Tuning a minibinder against a fucose-specific lectin

The target was a fucose-specific lectin, a sugar-binding protein, from the fungal group leotiomyceta; the sequence used may be just one domain of it. The site lay mostly on loops, with short helical and strand segments, and mixed tryptophans with charged side chains.

Target sequence: MGWNQWALFRFSNKTYDDTLKLVFPNKGDHWGWPFADTQDSGTRNRITYDEIQDKEIGPQTSYAYGQTGKQNEWAGMEGTVDIWTKAAAGISGQKIARVYYSCPWSGKNQFTITDIASGWNVTHWGADYDGDALGSITIEEVGIRL

The starting binder had 69 residues, with an opening loop and two helices joined by a second loop: DEDAQYEGWTPEEMLHNPQRQARKFQAKLAAGGPEVTPEFIRANQEMLQRMVQALQRRIARLQRQRRRQ

The two are predicted to dock like this:
């Protein structure tokens, strides 16, 4: 009741030579608070959006963060996060996808990936569109180079 | 701590947040439905009030930091 609106997002970088970063285009679009992936305890240790943005997701690694609605509120949980490649010598970083998520107190959950850049495949699974929570979602990033 | 939620936010993000939540609340009221109870209305009004108070506290802290620098 009240704060069962949550999601855990795992960004799985399946490239061999790109480092990825997460960027929040407008934190003001967010509701709820982010928490660290504590996998073994279920404890929601609060973190900041800046801590998430500071993370580098290296090739063949993953990084996860959660976001939850607040206890005793009827506002749910919502946010938008962009996936970017990290700039390297001679190559600028680029946005490869935009992820939107919404876990309202009442109504269906939403999870969409848009703005997928040419040469990239960004897919997902695990979203629960009908549950109290969005649940644990994996987002895979793969470069499609010929 | 309500003002901790704005750690690392820009002033534009802080101002946008309550405006977005107010618009969502107004849209829900207009749509209606069984979830729009007096308790839901009161809770949302209280939430918006807390957001405004947290924003005011954060702005005041930033202004004090600017004066000390």
């Amino acid at each position: 009741m009240g704060w069962n609106q949550w999601a855990l997002f795992r960004f799985s970088n399946k490239t061999y030579d790109d480092t990825l970063k997460l960027v929040f285009p407008n934190k003001g679009d967010h509701w709820g608070w982010p928490f660290a992936d504590t996998q073994d305890s279920g404890t929601r240790n609060r973190i900041t959006y800046d801590e998430i943005q500071d993370k580098e997701i290296g090739p063949q690694t993953s990084y996860a963060y959660g976001q939850t609605g607040k206890q005793n509120e009827w506002a749910g949980m919502e946010g938008t996060v962009d996936i970017w490649t990290k700039a390297a010598a001679g190559i600028s970083g680029q946005k490869i996808a935009r992820v939107y998520y919404s876990c309202p107190w009442s109504g269906k959950n939403q999870f969409t990936i848009t703005d997928i850049a040419s040469g990239w495949n960004v897919t997902h699974w695990g979203a629960d569109y009908d549950g109290d929570a969005l649940g644990s979602i994996t987002i895979e990033e793969v470069g499609i180079r010929l | 701590d309500e003002d901790a939620q704005y750690e690392g936010w820009t002033p534009e993000e802080m101002l946008h947040n309550p405006q977005r939540q107010a618009r969502k609340f107004q849209a829900k009221l207009a749509a209606g439905g069984p979830e729009v109870t007096p308790e839901f209305i009161r809770a949302n009004q209280e939430m918006l009030q807390r957001m405004v108070q947290a924003l005011q506290r954060r702005i005041a802290r930033l202004q004090r930091q600017r004066r000390r620098q």

All structures and outcomes here were computed, with each change judged from a predicted complex and nothing measured. Every trial mutated the best design so far, the incumbent, and was compared with it.

The first trial was Ala4Leu + Gln5Pro, in the opening loop. Ala4 grazed the target's Arg46, and Gln5 hydrogen-bonded to its Lys70. The variant was predicted to bind better and became the incumbent. Pro5 lay against the target's Trp31, Gly32 and Trp33, Leu4 brushed those tryptophans, and the binder's Asp3 gained a salt bridge to target Arg46. Proline stiffens a loop and sits well on aromatic rings, which may have helped, though neither mutation was tested alone.

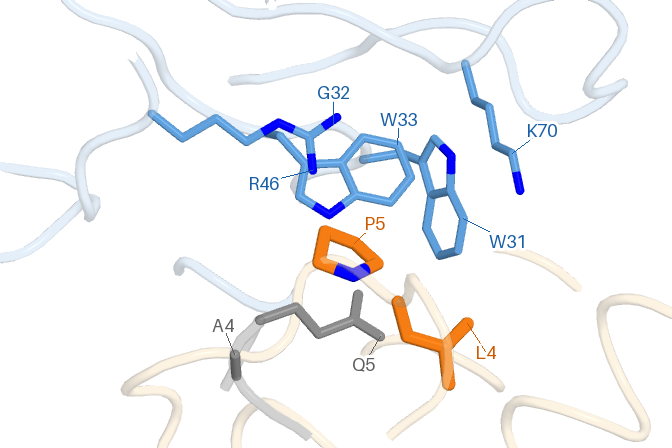
Ala4Leu + Gln5Pro near target Trp31, Gly32, Trp33, Arg46 and Lys70, with old side chains gray, new ones orange and target residues blue. In every panel, a dashed line is a polar contact in that particular model; the text goes by what most predictions agree on, which may be fewer bonds.

Next came Trp9Leu + His16Gln. Trp9, in the opening loop, rested on the target's Lys27, Gly28, His30 and Tyr49, while His16, in the first helix, touched its Gly28 and hydrogen-bonded to its Asp29. Predicted binding was far worse, and the binder could not be placed reliably. Both positions had lost a flat ring, and either loss could have mattered.

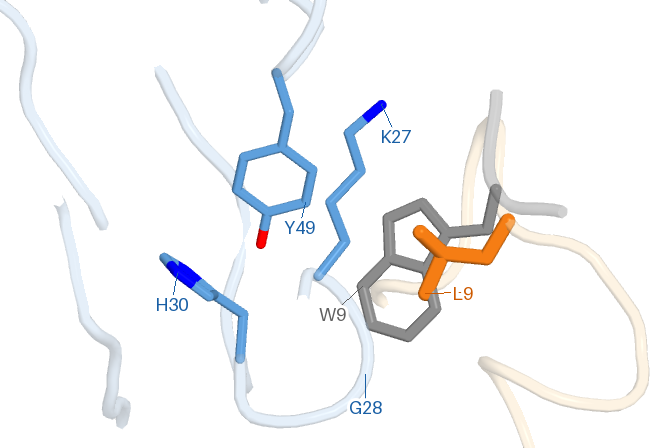
Trp9Leu beside target Lys27, Gly28, His30 and Tyr49.

Gly8Ala altered a loop residue whose backbone hydrogen-bonded to the target's Lys27. This lone methyl group left the binder predicted to bind far worse, with no dependable placement. Glycine allows backbone angles that other residues resist, and the loop probably needed them.

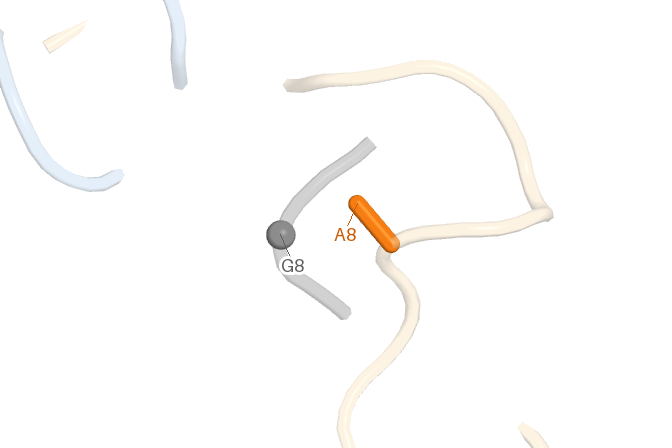
Gly8Ala, overlaid on the incumbent's pose.

In Asp3Glu + Ala43Ile + Arg50Gln, the original Asp3 touched the target's Trp33 and formed salt bridges with its Arg46 and Lys70. On the second helix, Ala43 met target Trp74 and Arg50 paired with target Glu73. The combination was predicted to bind far worse, and its position was uncertain. Disturbed charge pairs or crowding by isoleucine were possible causes.

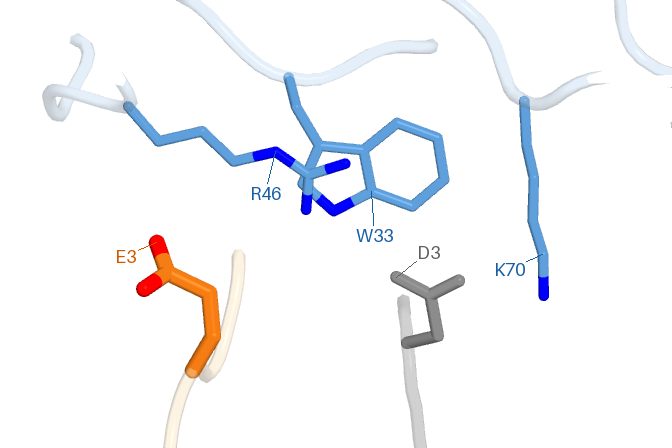
Asp3Glu on the incumbent's pose, with target Trp33, Arg46 and Lys70.

Leu4Lys + Lys24Arg replaced the leucine skimming the target's Trp31 and Trp33, and a first-helix lysine paired with its Glu78. This variant was predicted to bind worse. Arg24 kept the salt bridge, but the binder shifted: Lys4 met target Thr48, Pro5 left target Trp31 and Gly32, and Asp3 parted from target Arg46. A positive charge near that arginine may have displaced the loop.

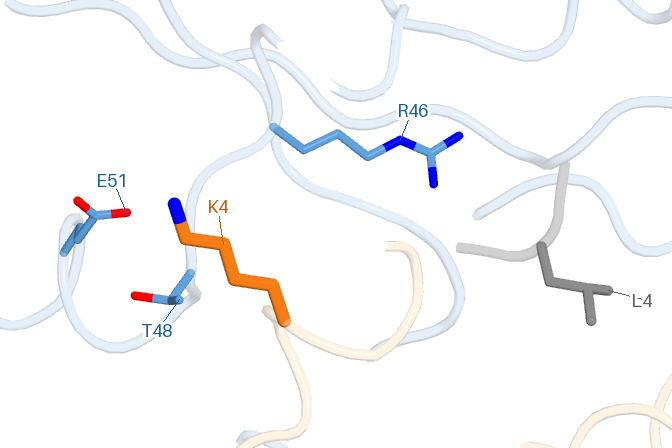
Leu4Lys near target Arg46, Thr48 and Glu51, with the old binder overlaid on the new pose.

Lys24Phe + Phe40Val changed the same partner of target Glu78, along with a second-helix ring resting on target Trp105. The prediction was for far worse binding, without a settled pose. Phenylalanine cannot form a salt bridge and valine has little reach, so either could have been responsible.

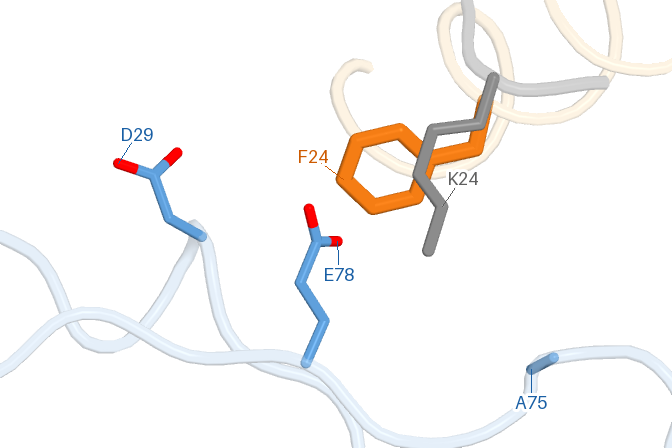
Lys24Phe on the incumbent's pose, with target Asp29, Ala75 and Glu78.

Glu7Phe + Glu35Asp + Glu39Asn followed. Glu7 lay on the target's Thr48; Glu35, in the connecting loop, touched its Trp105 and hydrogen-bonded to its Ser106; and Glu39, on the second helix, grazed its Trp74. The result was predicted to bind far worse. With no reliable pose, the contacts did not reveal why.

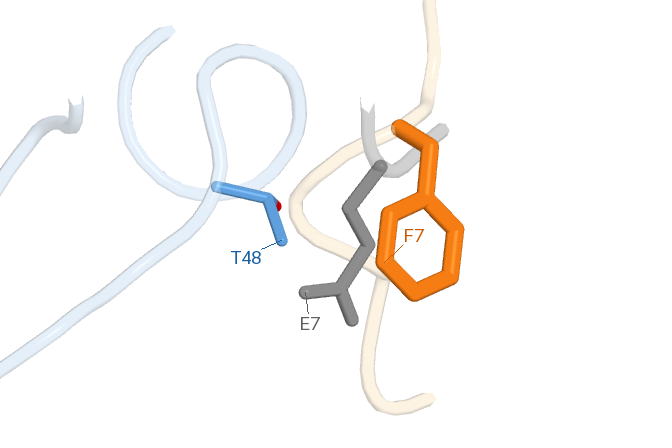
Glu7Phe on the incumbent's pose, beside target Thr48.

His16Thr + Glu35Gly + Val52Gln took the histidine from target Gly28 and Asp29 and the glutamate from target Trp105 and Ser106. Val52, on the second helix, had no consistent target contact. Predicted binding came out far worse, with the placement in doubt. Threonine is short and suits helices poorly, and glycine may have loosened the connecting loop.

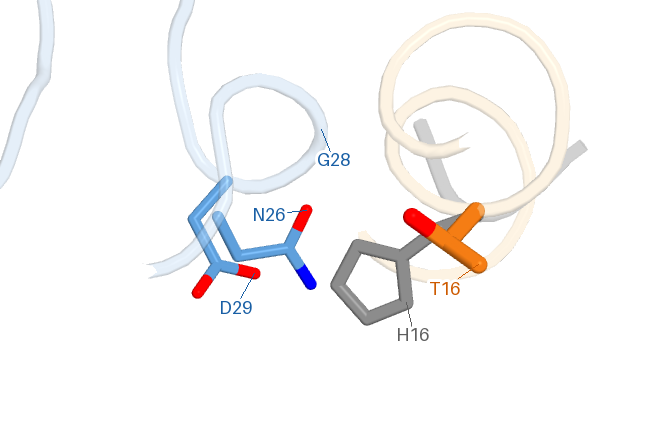
His16Thr on the incumbent's pose, with target Asn26, Gly28 and Asp29.

Glu7Gln + Glu35Arg changed the residues against target Thr48 and against target Trp105 and Ser106. The pair was predicted to bind far worse and had no trustworthy pose. Glu7 had now been replaced in two unfavorable variants, hinting that its charge mattered, but position 35 had changed both times too.

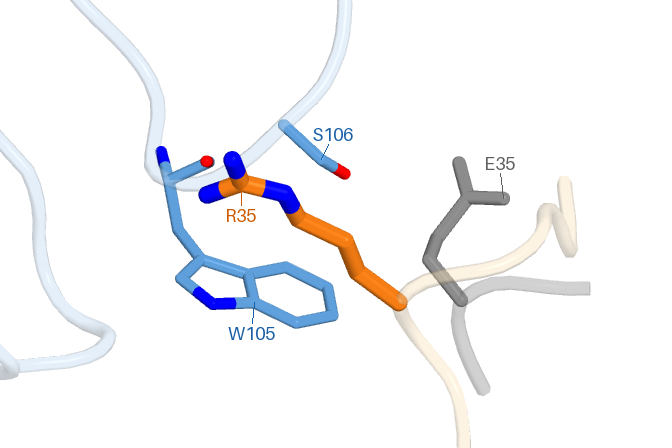
Glu35Arg on the incumbent's pose, with target Trp105 and Ser106.

Trp9Glu + Gln21Leu swapped out the ring lying between target Lys27 and Tyr49, and a first-helix glutamine touching target Trp31. Again the binder was predicted to bind far worse, its location unresolved. Glutamate might have paired with the lysine, but it lacks a broad nonpolar face; the leucine's share was unknown.

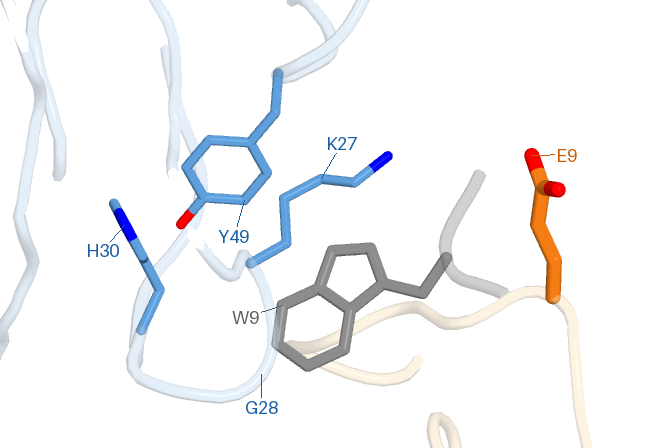
Trp9Glu on the incumbent's pose, with target Lys27, Gly28, His30 and Tyr49.

His16Gln + Glu35Gly recombined earlier mutations, at the residues hydrogen-bonded to target Asp29 and Ser106 respectively. Binding was predicted to be worse, and the pose was unreliable. The drop was smaller than with Trp9Leu + His16Gln, suggesting that losing Trp9 had added to that earlier cost.

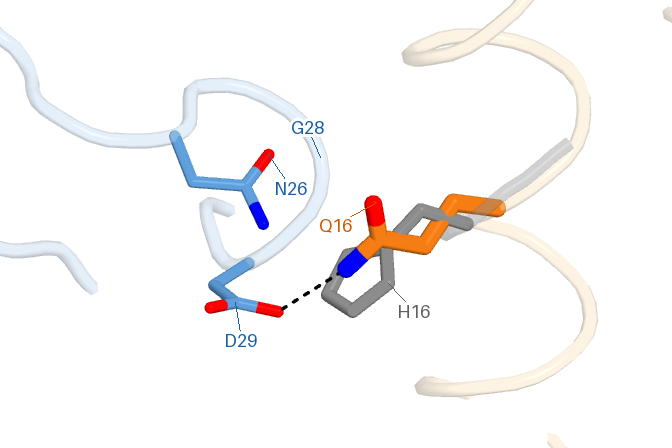
His16Gln near target Asn26, Gly28 and Asp29.

Met47Leu changed a second-helix residue that contacted the target's Trp31 and Ala75. It was predicted to bind better and took over as incumbent. Leu47 stayed on Trp31 and touched target Glu73 in place of Ala75. Leucine is less flexible than methionine, so it may have covered the tryptophan with less loss of freedom.

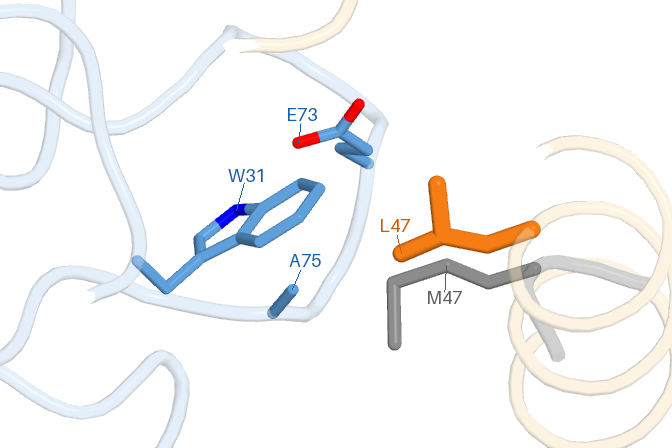
Met47Leu among target Trp31, Glu73 and Ala75.

In Glu2Asp + Pro18Ile + Glu35Thr, only Glu35 had steady target contacts, with Trp105 and Ser106. This set was predicted to bind better and was carried forward. Thr35 touched target Trp105, while Asp2 and Ile18 still had no regular partner, so contacts did not explain the gain. Removing proline may have steadied the first helix. Evidently position 35 did not require glutamate.

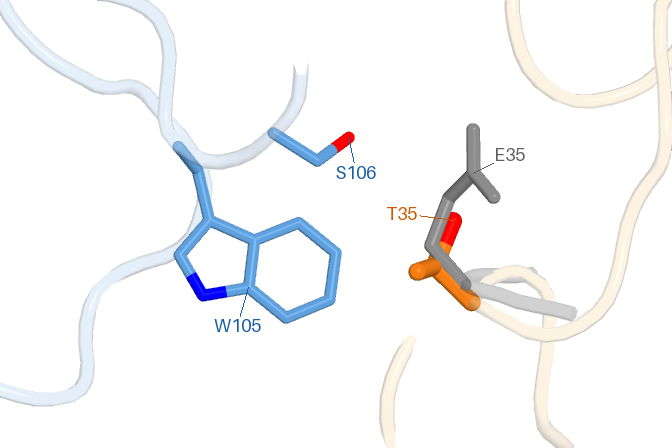
Glu35Thr beside target Trp105 and Ser106.

Ala43Arg put a long, charged side chain where alanine had met the target's Trp74. The variant was predicted to bind about as well, and the incumbent stayed. Arg43 hydrogen-bonded to the backbone of target Asn72, but Trp9 lost touch with target His30 and His16 packed less against target Asp29. Gains and losses may have cancelled.

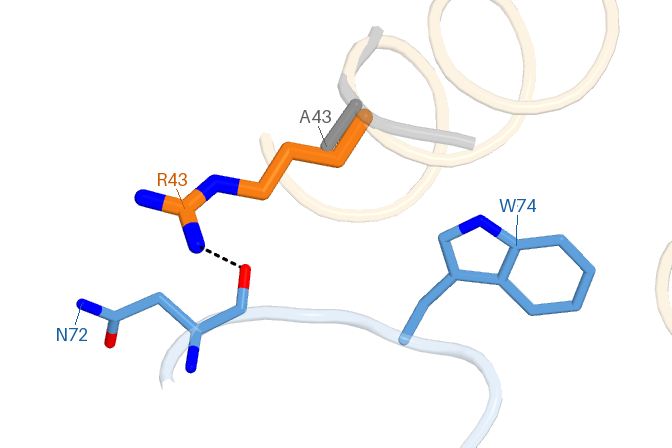
Ala43Arg near target Asn72 and Trp74.

Trp9Phe + Lys28Tyr changed the tryptophan on target Lys27, Gly28, His30 and Tyr49, and a first-helix lysine hydrogen-bonded to target Ser106. Better binding was predicted, making this the incumbent. Phe9 kept hold of Lys27 and Tyr49, while Tyr28 lay against target Trp105 and Ser106 and hydrogen-bonded to the serine's backbone. The tyrosine's added aromatic contact was a plausible source of the gain, though it was not isolated.

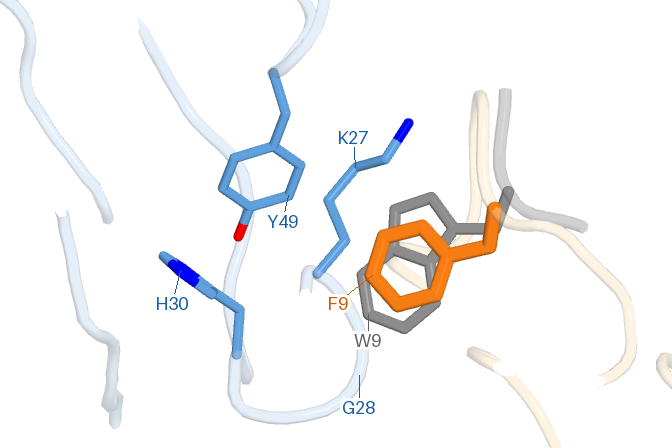
Trp9Phe with target Lys27, Gly28, His30 and Tyr49.

Phe9Gln + Phe40Met replaced the rings resting on target Lys27 and Tyr49 and on target Trp74 and Trp105. The variant was predicted to bind far worse. Gln9 hydrogen-bonded to the backbone of Lys27 but lost Tyr49, while Met40 kept both tryptophans and reached target Asn72. The new contacts apparently did not replace aromatic packing at one or both positions.

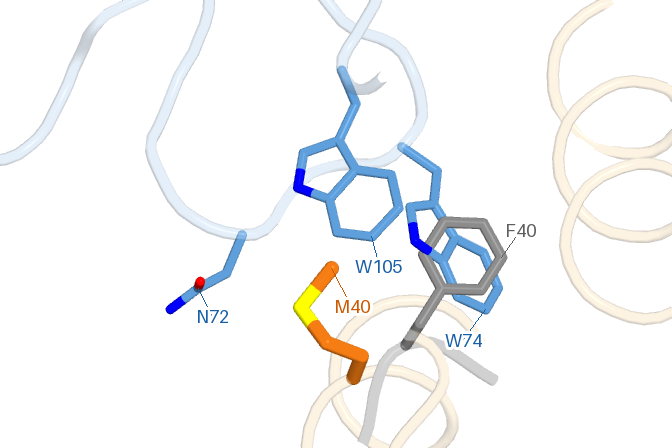
Phe40Met among target Asn72, Trp74 and Trp105.

The best design carried Glu2Asp + Ala4Leu + Gln5Pro + Trp9Phe + Pro18Ile + Lys28Tyr + Glu35Thr + Met47Leu. It had a confidently modelled interface and was predicted to bind far better than the start: DDDLPYEGFTPEEMLHNIQRQARKFQAYLAAGGPTVTPEFIRANQELLQRMVQALQRRIARLQRQRRRQ

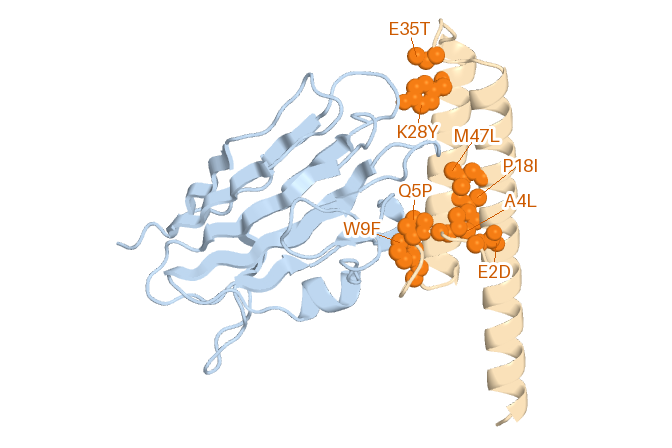
The final complex, with the target pale blue, the binder pale orange and side chains differing from the start as orange spheres.

Overall, the predictions favored covering the target's aromatic residues. Binder Pro5 and Leu47 met target Trp31, binder Tyr28 and Phe40 met target Trp105, and an aromatic ring at binder position 9 spanned target Lys27 and Tyr49. Polar partners surrounded these patches: binder Asp3 for target Arg46 and Lys70, His16 and Arg20 for target Asp29, and a positive side chain at position 24 for target Glu78. Binder Asn17, never varied, hydrogen-bonded to the target's backbone at Gly28 and His30.

The predictions favored keeping glycine at binder position 8 and, in single mutations, preferred leucine to methionine at 47 and tolerated arginine at 43. They argued against non-aromatic residues at 9 or 40, lysine at 4, and replacing Asp3, Glu7 or His16, although those warnings all came from combined mutations and were less certain.